The starting design was a 94-residue helical minibinder directed at a MarR family winged helix-turn-helix transcriptional regulator from Alphaproteobacteria. It lay against a largely helical surface of the target, making contact mainly through its second, third and fourth helices. All structures and binding outcomes described here were computed by a predictive model, not measured.

Target sequence: MSAHQVLLDNIEATLKDAGVPRLSWYDALLEIDKADAEGIRPFELKERLLLPQYGMSRLLDRMEKAGFIDRQDVEDDGRGQVVRLTHKGRSIRQTMWPVYAEALTRLVEQRVTKDEATELARLLRKITGLKS

Starting binder sequence: MWSKEEIIEEVRALAELVARIIRSGDPEEKRRLRRELEERSDRLLRVIERQMPEEVASAYAAFMVYQVLAIISGRPSLAEPPARRVISLVEAVR

Computed backbone of the complex, before any changes:
């Protein structure tokens, strides 16, 4: 397991303990909200979230069942479906913001000093920013 | 000397640059944008360390960590809450 995967797993556990949706749901809610009233196509959303096709379909099914999104067919412009937030989806995203912000803050600011965080960022850049 | 508004605008621009890096399909563009992100982030760190309280600097350093985590995970939303926290703290400075 890579170091960044361990950090992501800790973030997910912290969010789970706080009773908020997983990062993937938050990511999706955010991207759908940015599309506003026009909505976003599942293909475009998949590209923004960097998910495989089967992962996207499963995510959308779960979010629709939870009442956070609606899907609507739009056949005439070459798109199959458009996804939009429901009012419940919009409301839950607004409620989640301070909880996510607090959880993410606790994982770094509460565990390392400013100098340690600065050095961590620089070390991570070196490891992940290799010259080709 | 940077104003609060200039610091806030740069934090927003850095978060947007993270999202742009993640979404880019061109490896050369990604490398150029990563270098730009790193340069601008380090410059703003020096500004914040000189002009802002330690709490702002701590939050900003955490944001720098989340910039990288957002990029390697492909998740722009990992950088958004830390950016907004820095902005809120800057706005609260007298």
């Amino acid at each position: 397991m890579s170091a960044h995967q361990v950090l992501l797993d800790n973030i997910e556990a912290t969010l789970k303990d706080a009773g908020v949706p997983r990062l993937s749901w938050y990511d999706a809610l955010l991207e759908i909200d940015k599309a506003d009233a026009e909505g976003i196509r599942p293909f475009e959303l998949k590209e923004r979230l960097l998910l495989p096709q089967y992962g996207m379909s499963r995510l959308l099914d779960r979010m629709e069942k939870a009442g956070f999104i609606d899907r609507q067919d739009v056949e005439d412009d070459g798109r199959g479906q458009v996804v939009r937030l429901t009012h419940k989806g919009r409301s839950i995203r607004q409620t989640m913001w301070p909880v996510y912000a607090e959880a993410l803050t606790r994982l770094v600011e509460q565990r390392v000093t400013k100098d340690e965080a600065t050095e961590l960022a620089r070390l991570l850049r070196k490891i992940t920013g290799l010259k080709s | 000397m940077w104003s609060k508004e200039e610091i806030i605008e740069e934090v927003r621009a850095l978060a947007e640059l993270v999202a742009r890096i993640i979404r880019s399909g061109d490896p050369e563009e990604k490398r150029r944008l990563r270098r730009e992100l790193e340069e601008r982030s380090d410059r703003l760190l020096r500004v914040i360390e000189r002009q802002m309280p330690e709490e702002v600097a701590s939050a900003y350093a955490a944001f720098m960590v989340y910039q990288v985590l957002a990029i390697i995970s492909g998740r722009p939303s990992l950088a958004e809450p830390p950016a907004r926290r820095v902005i809120s703290l800057v706005e609260a400075v007298r």

The binder's third helix rested on target Leu104, Val108, Leu120 and Leu124, while its fourth reached target Tyr26, Asp27 and Trp97. The second helix formed salt bridges to target Lys114 and Arg125. This design served as the current lead until a variant outperformed it.

The variant M64W/P82Y came out behind in the prediction. Binder Trp64 lay against target Thr118, Ala121 and Arg125, and binder Tyr82 added hydrogen bonds to target Thr105 and Glu109. However, neighboring Pro81 lost target Leu104, suggesting that the extra bulk disturbed the existing fit.

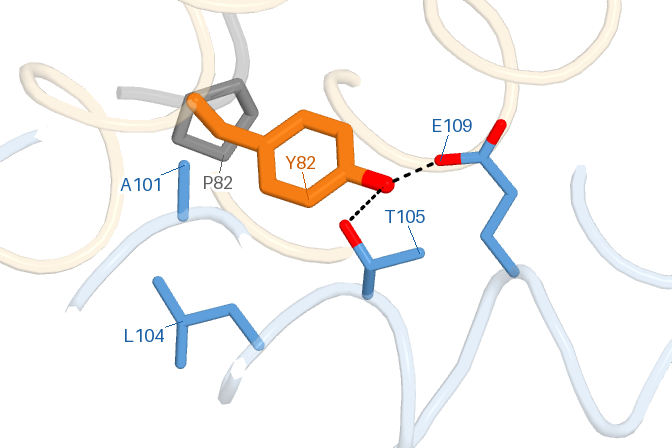
P82Y beside target Leu104, Thr105 and Glu109, with the old side chain in gray, the new one in orange and target residues in blue. Here and below, any dashes link polar atoms that lie close in one sampled model; the discussion ignores those that don't recur across predictions.

V65I/I72L/R84H was predicted to be neutral and was not retained. Binder Ile65 met the same target residues as valine had (Ala117, Leu120 and Ala121), and His84 stayed on target Trp97. Binder Leu72 kept target Thr128 but lost His4.

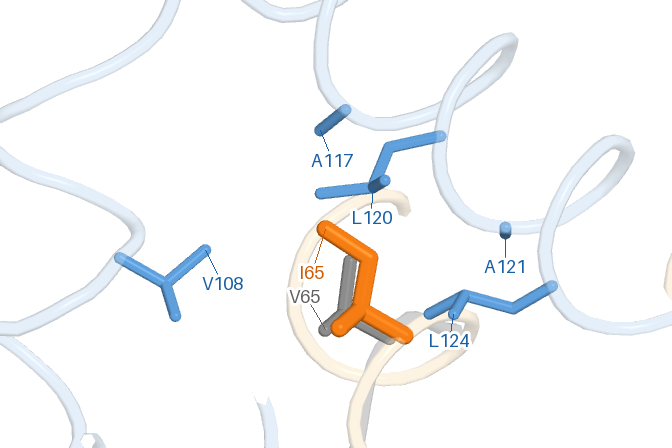
V65I among target Val108, Ala117, Leu120, Ala121 and Leu124.

R23Y/E38D/S88R was a better predicted binder and became the current lead. In the binder's first helix, Arg23 had only grazed the like-charged target Arg48. Tyrosine lay against that residue and hydrogen-bonded to target Glu31 and Lys34, as suits a hydroxyl that can both donate and accept. Binder Asp38 formed a salt bridge to target Arg125, and Arg88 reached target Trp97. Any of the three could have contributed.

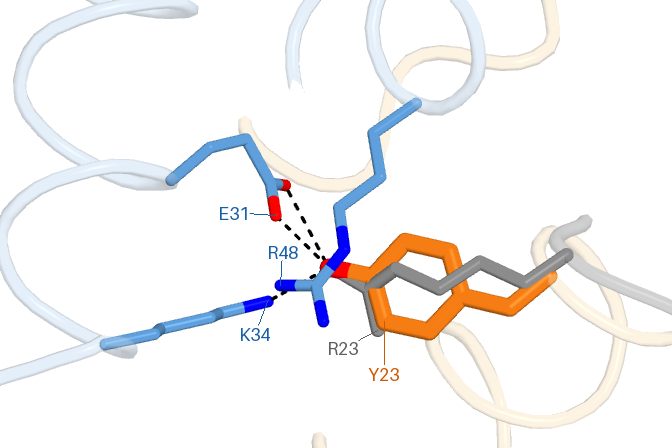
R23Y with target Glu31, Lys34 and Arg48.

R75Y/E80W was expected to reduce affinity sharply. In the binder loop before the fourth helix, Tyr75 still touched target Leu23 but gave up the salt bridge to Asp27. Binder Trp80 lost glutamate's hydrogen bond to target Tyr26 and its salt bridge to Arg93. Aromatic bulk was apparently a poor substitute for these complementary charges.

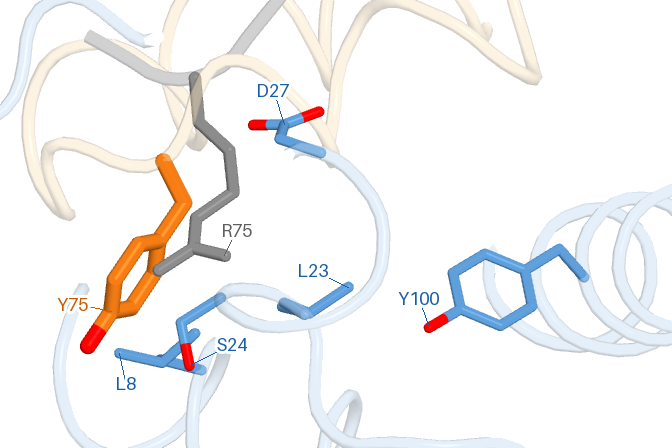
R75Y near target Leu23, Ser24 and Asp27.

R34V/V65E/R84E came out far behind, and the model could not place it reliably on the target. In the current lead, binder Arg34 hydrogen-bonded to the backbone of target Thr128, and Val65 sat among target Val108, Ala117, Leu120 and Ala121. Burying a carboxylate in that nonpolar patch was a plausible cause, though it was not tested alone.

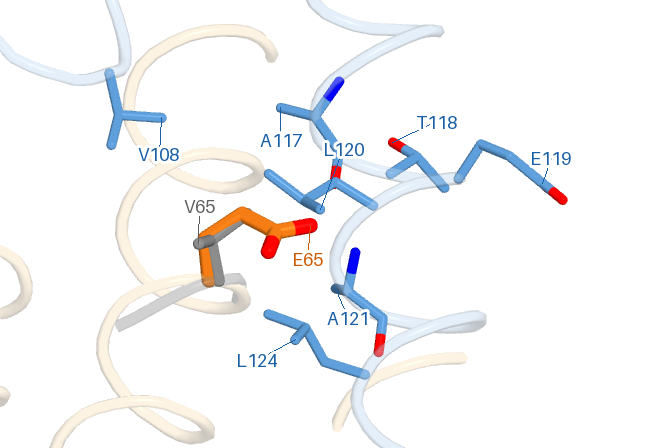
V65E, laid onto the earlier design's pose, among target Val108, Ala117, Leu120 and Ala121.

Y23F/R34E/E80D was a poorer predicted binder. Without the hydroxyl, binder Phe23 kept target Arg48 but lost the hydrogen bonds to Glu31 and Lys34. Binder Glu34 found no lasting partner, and Asp80, one methylene shorter than glutamate, no longer bonded to target Tyr26 or Arg93. Each mutation removed polar links, so the cost could not be assigned to one.

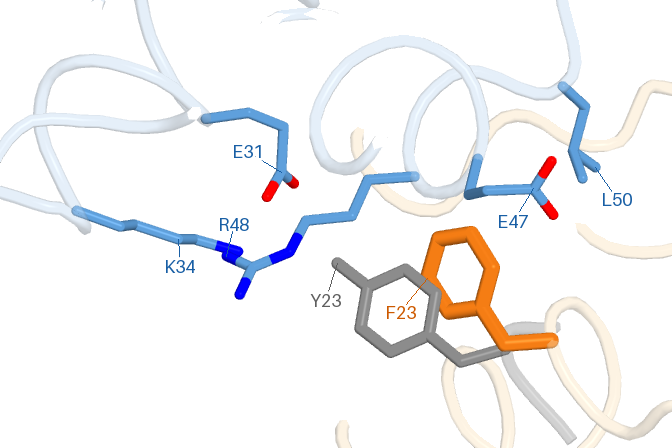
Y23F near target Glu31, Lys34, Arg48 and Leu50.

V68G/E80L was predicted to be strongly deleterious. Glycine, which also tends to destabilize helices, gave up most of binder Val68's contact with target Leu124 and Leu130. Binder Leu80 preserved the contact with target Leu30 but could not bond to Tyr26 or Arg93.

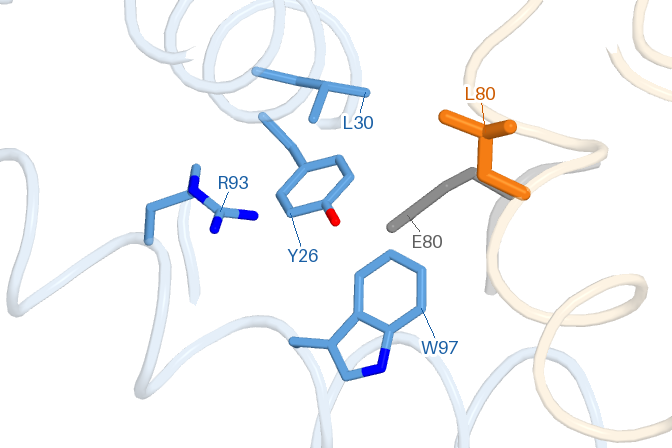
E80L with target Tyr26, Leu30, Arg93 and Trp97.

V65Y/R84E came out ahead in the prediction and was carried forward as the current lead. Binder Tyr65 exchanged valine's contacts with target Ala117 and Ala121 for Leu124, while keeping Val108 and Leu120, so its ring spanned three branched nonpolar side chains. Binder Glu84 stayed on target Trp97 and removed a positive charge from beside target Arg93. Its success here suggested that the failure of R34V/V65E/R84E arose from the other two mutations.

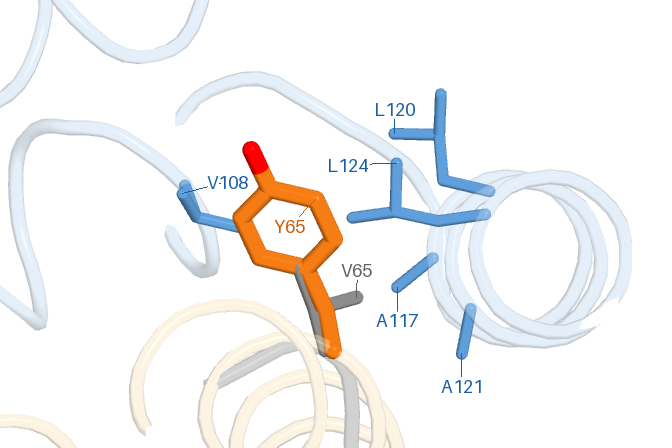
V65Y among target Val108, Ala117, Leu120, Ala121 and Leu124.

Y23V/A62V was expected to reduce affinity. Binder Val62 added a contact with target Val108, but Val23 retained only target Arg48. As with phenylalanine, the hydrogen bonds to target Glu31 and Lys34 disappeared, again pointing to a role for the tyrosine hydroxyl.

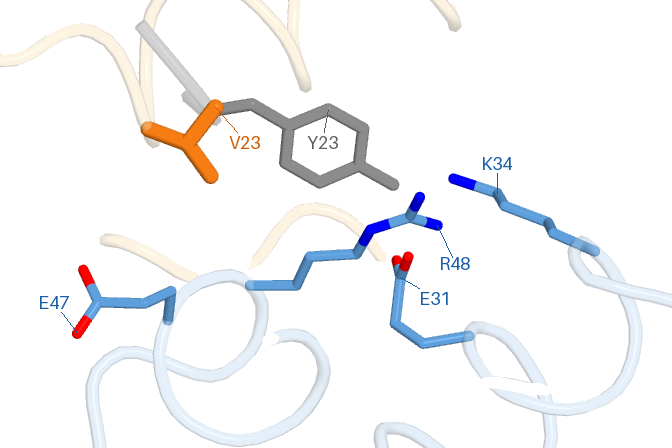
Y23V near target Glu31, Lys34 and Arg48.

Y66F/P81V was predicted to be beneficial and became the current lead. Binder Phe66 remained on target Leu104 and Val108, although it lost Leu7 and the hydrogen bond to the Leu104 backbone. Binder Val81 kept proline's contacts with target Trp97, Tyr100, Ala101 and Leu104, and added Tyr26 and a backbone hydrogen bond to Trp97. A closer fit in this aromatic pocket may have outweighed the losses.

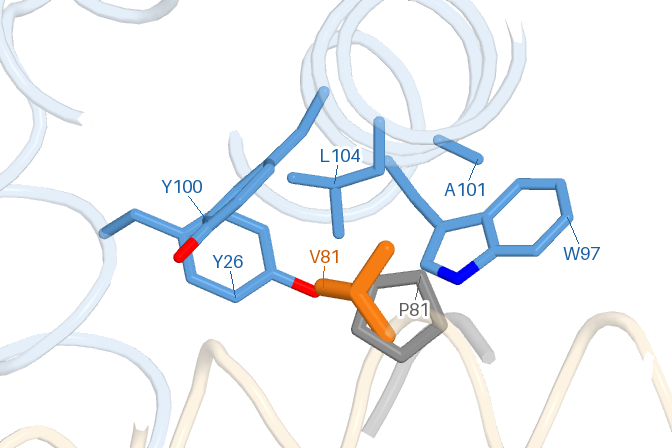
P81V among target Tyr26, Trp97, Tyr100, Ala101 and Leu104.

Y65W/S73L/S77W was a much poorer predicted binder, for which no dependable binding mode emerged. All three mutations added bulk. Binder Ser77 had nestled against target Tyr26 and Tyr100, hydrogen-bonding to Asp27 and Tyr100, and tryptophan probably could not fit there. Crowding at binder position 65 or 73 was also possible.

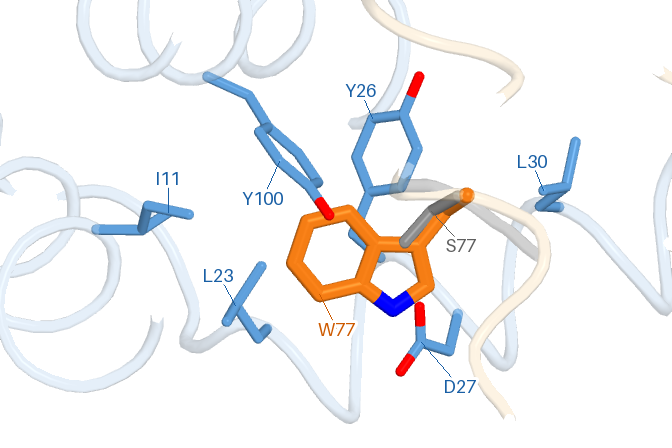
S77W, laid onto the earlier design's pose, near target Tyr26, Asp27, Leu30 and Tyr100.

F66I/S73Y/R85N came out behind the current lead. Binder Tyr73 gained contact with target His4 and Leu8, including a hydrogen bond to the His4 backbone. This seemingly failed to offset two losses: binder Ile66 no longer reached target Leu104, and Asn85 could not maintain arginine's salt bridge to target Glu109.

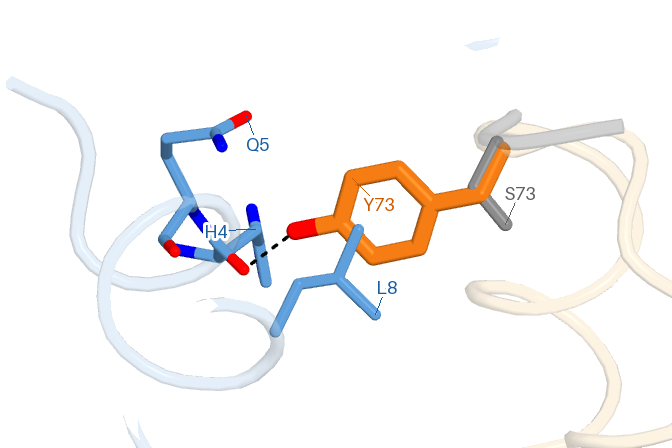
S73Y beside target His4, Gln5 and Leu8.

A59K/V68E left predicted affinity about unchanged and was set aside. Binder Lys59 and Glu68 formed new salt bridges to target Glu109 and Arg125, respectively, and Glu68 kept the contact with target Leu124 that glycine had largely lost. Meanwhile, binder Arg34 lost its hydrogen bond to target Thr128. Exposed ion pairs often contribute little because water competes for both partners.

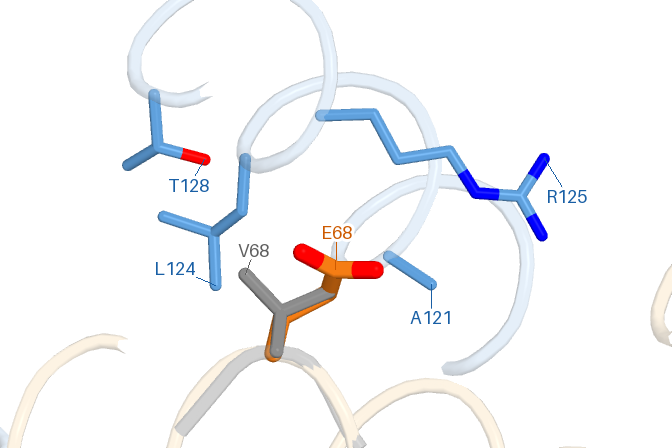
V68E with target Ala121, Leu124, Arg125 and Thr128.

E49Y/A57L was predicted to be deleterious. Binder Glu49 had formed a salt bridge to target Lys114, despite lying near the like-charged Asp115, whereas tyrosine made no persistent contact. Binder Leu57 merely touched the same lysine as alanine had, so the lost charge pair was the likelier explanation.

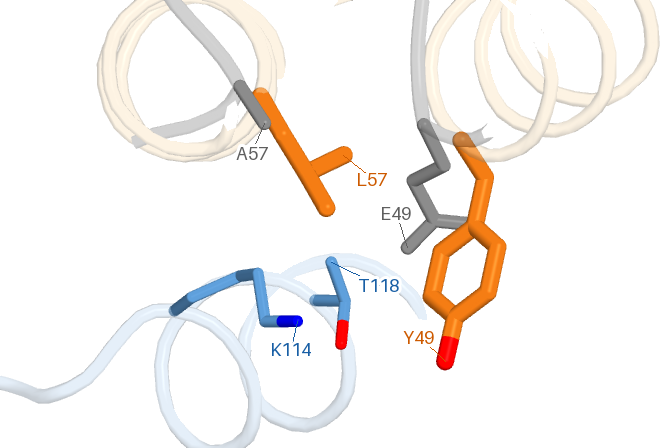
A57L and E49Y near target Lys114 and Thr118.

R34W/L69W came out level in the prediction, and the current lead was kept. Binder Trp34 traded hydrogen bonds to target Thr128 and the Arg125 backbone for contact with Arg125. Binder Trp69 settled against target Ala3, His4 and Leu7, where leucine had made only marginal contact. The new packing may have balanced the lost bonds.

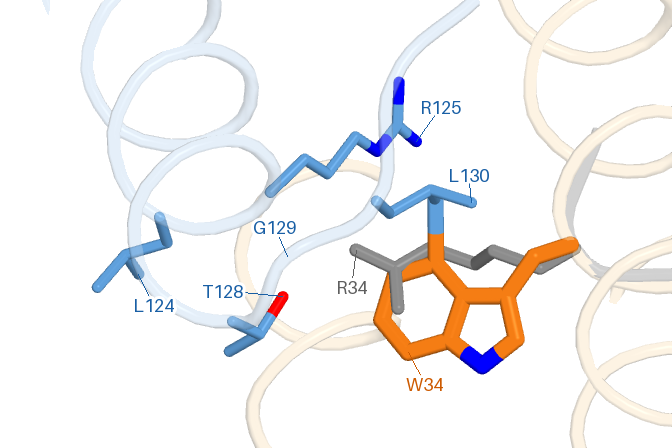
R34W near target Leu124, Arg125, Thr128 and Leu130.

A19L/V81I was expected to reduce affinity greatly. Binder Leu19 only brushed target Glu31 and Lys34, and Ile81 made the same contacts as valine, so the mutated residues' contacts did not explain the drop. Elsewhere, binder Tyr23 lost its hydrogen bond to target Lys34, and Arg75 lost close packing with target Leu23 and Asp27, hinting at a shift in fit.

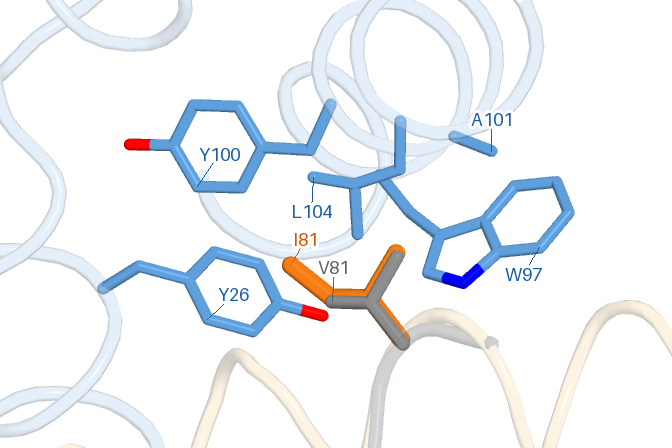
V81I among target Tyr26, Trp97, Tyr100, Ala101 and Leu104.

The best design overall carried R23Y/E38D/V65Y/Y66F/P81V/R84E/S88R. It was a far better predicted binder than the starting design, and its interface was modelled with confidence.

Final binder sequence: MWSKEEIIEEVRALAELVARIIYSGDPEEKRRLRRELDERSDRLLRVIERQMPEEVASAYAAFMYFQVLAIISGRPSLAEVPAERVIRLVEAVR

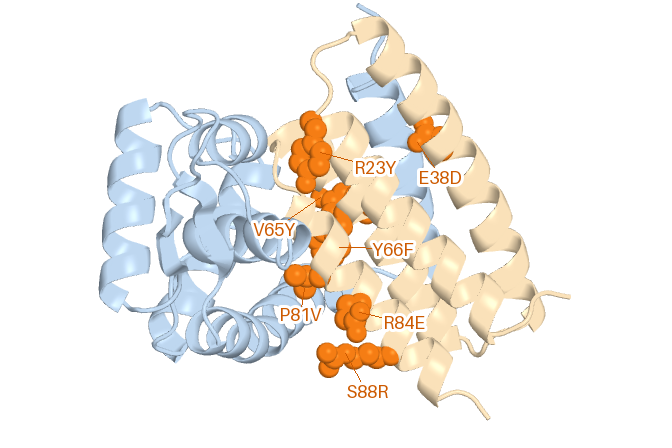
The final complex, with the target in pale blue, the binder in pale orange and side chains that differ from the start as orange spheres.

Because mutations were tested in groups, the preferences at single positions remained inferences. The predictions favored a well-fitted nonpolar core: binder Tyr65 and Phe66 over target Leu104, Val108, Leu120 and Leu124, a side chain at binder position 68 able to reach target Leu124, and compact Val81 in the pocket lined by target Tyr26, Trp97 and Tyr100. Beside it, they favored a small hydrogen-bonding residue, Ser77, facing target Asp27.

Around this core, the predictions favored polar groups of matching reach and charge. Binder Tyr23 bridged target Glu31 and Lys34, while binder Glu80 engaged target Tyr26 and Arg93, and every variant that replaced either fared worse. Binder Arg75 and Arg85 paired with target Asp27 and Glu109, and binder Asp38 and Glu49 with target Arg125 and Lys114. The changes to avoid, on this computed evidence, were charge at binder position 65, glycine at 68, added bulk at 77 or 81, and the sacrifice of established salt bridges for larger side chains.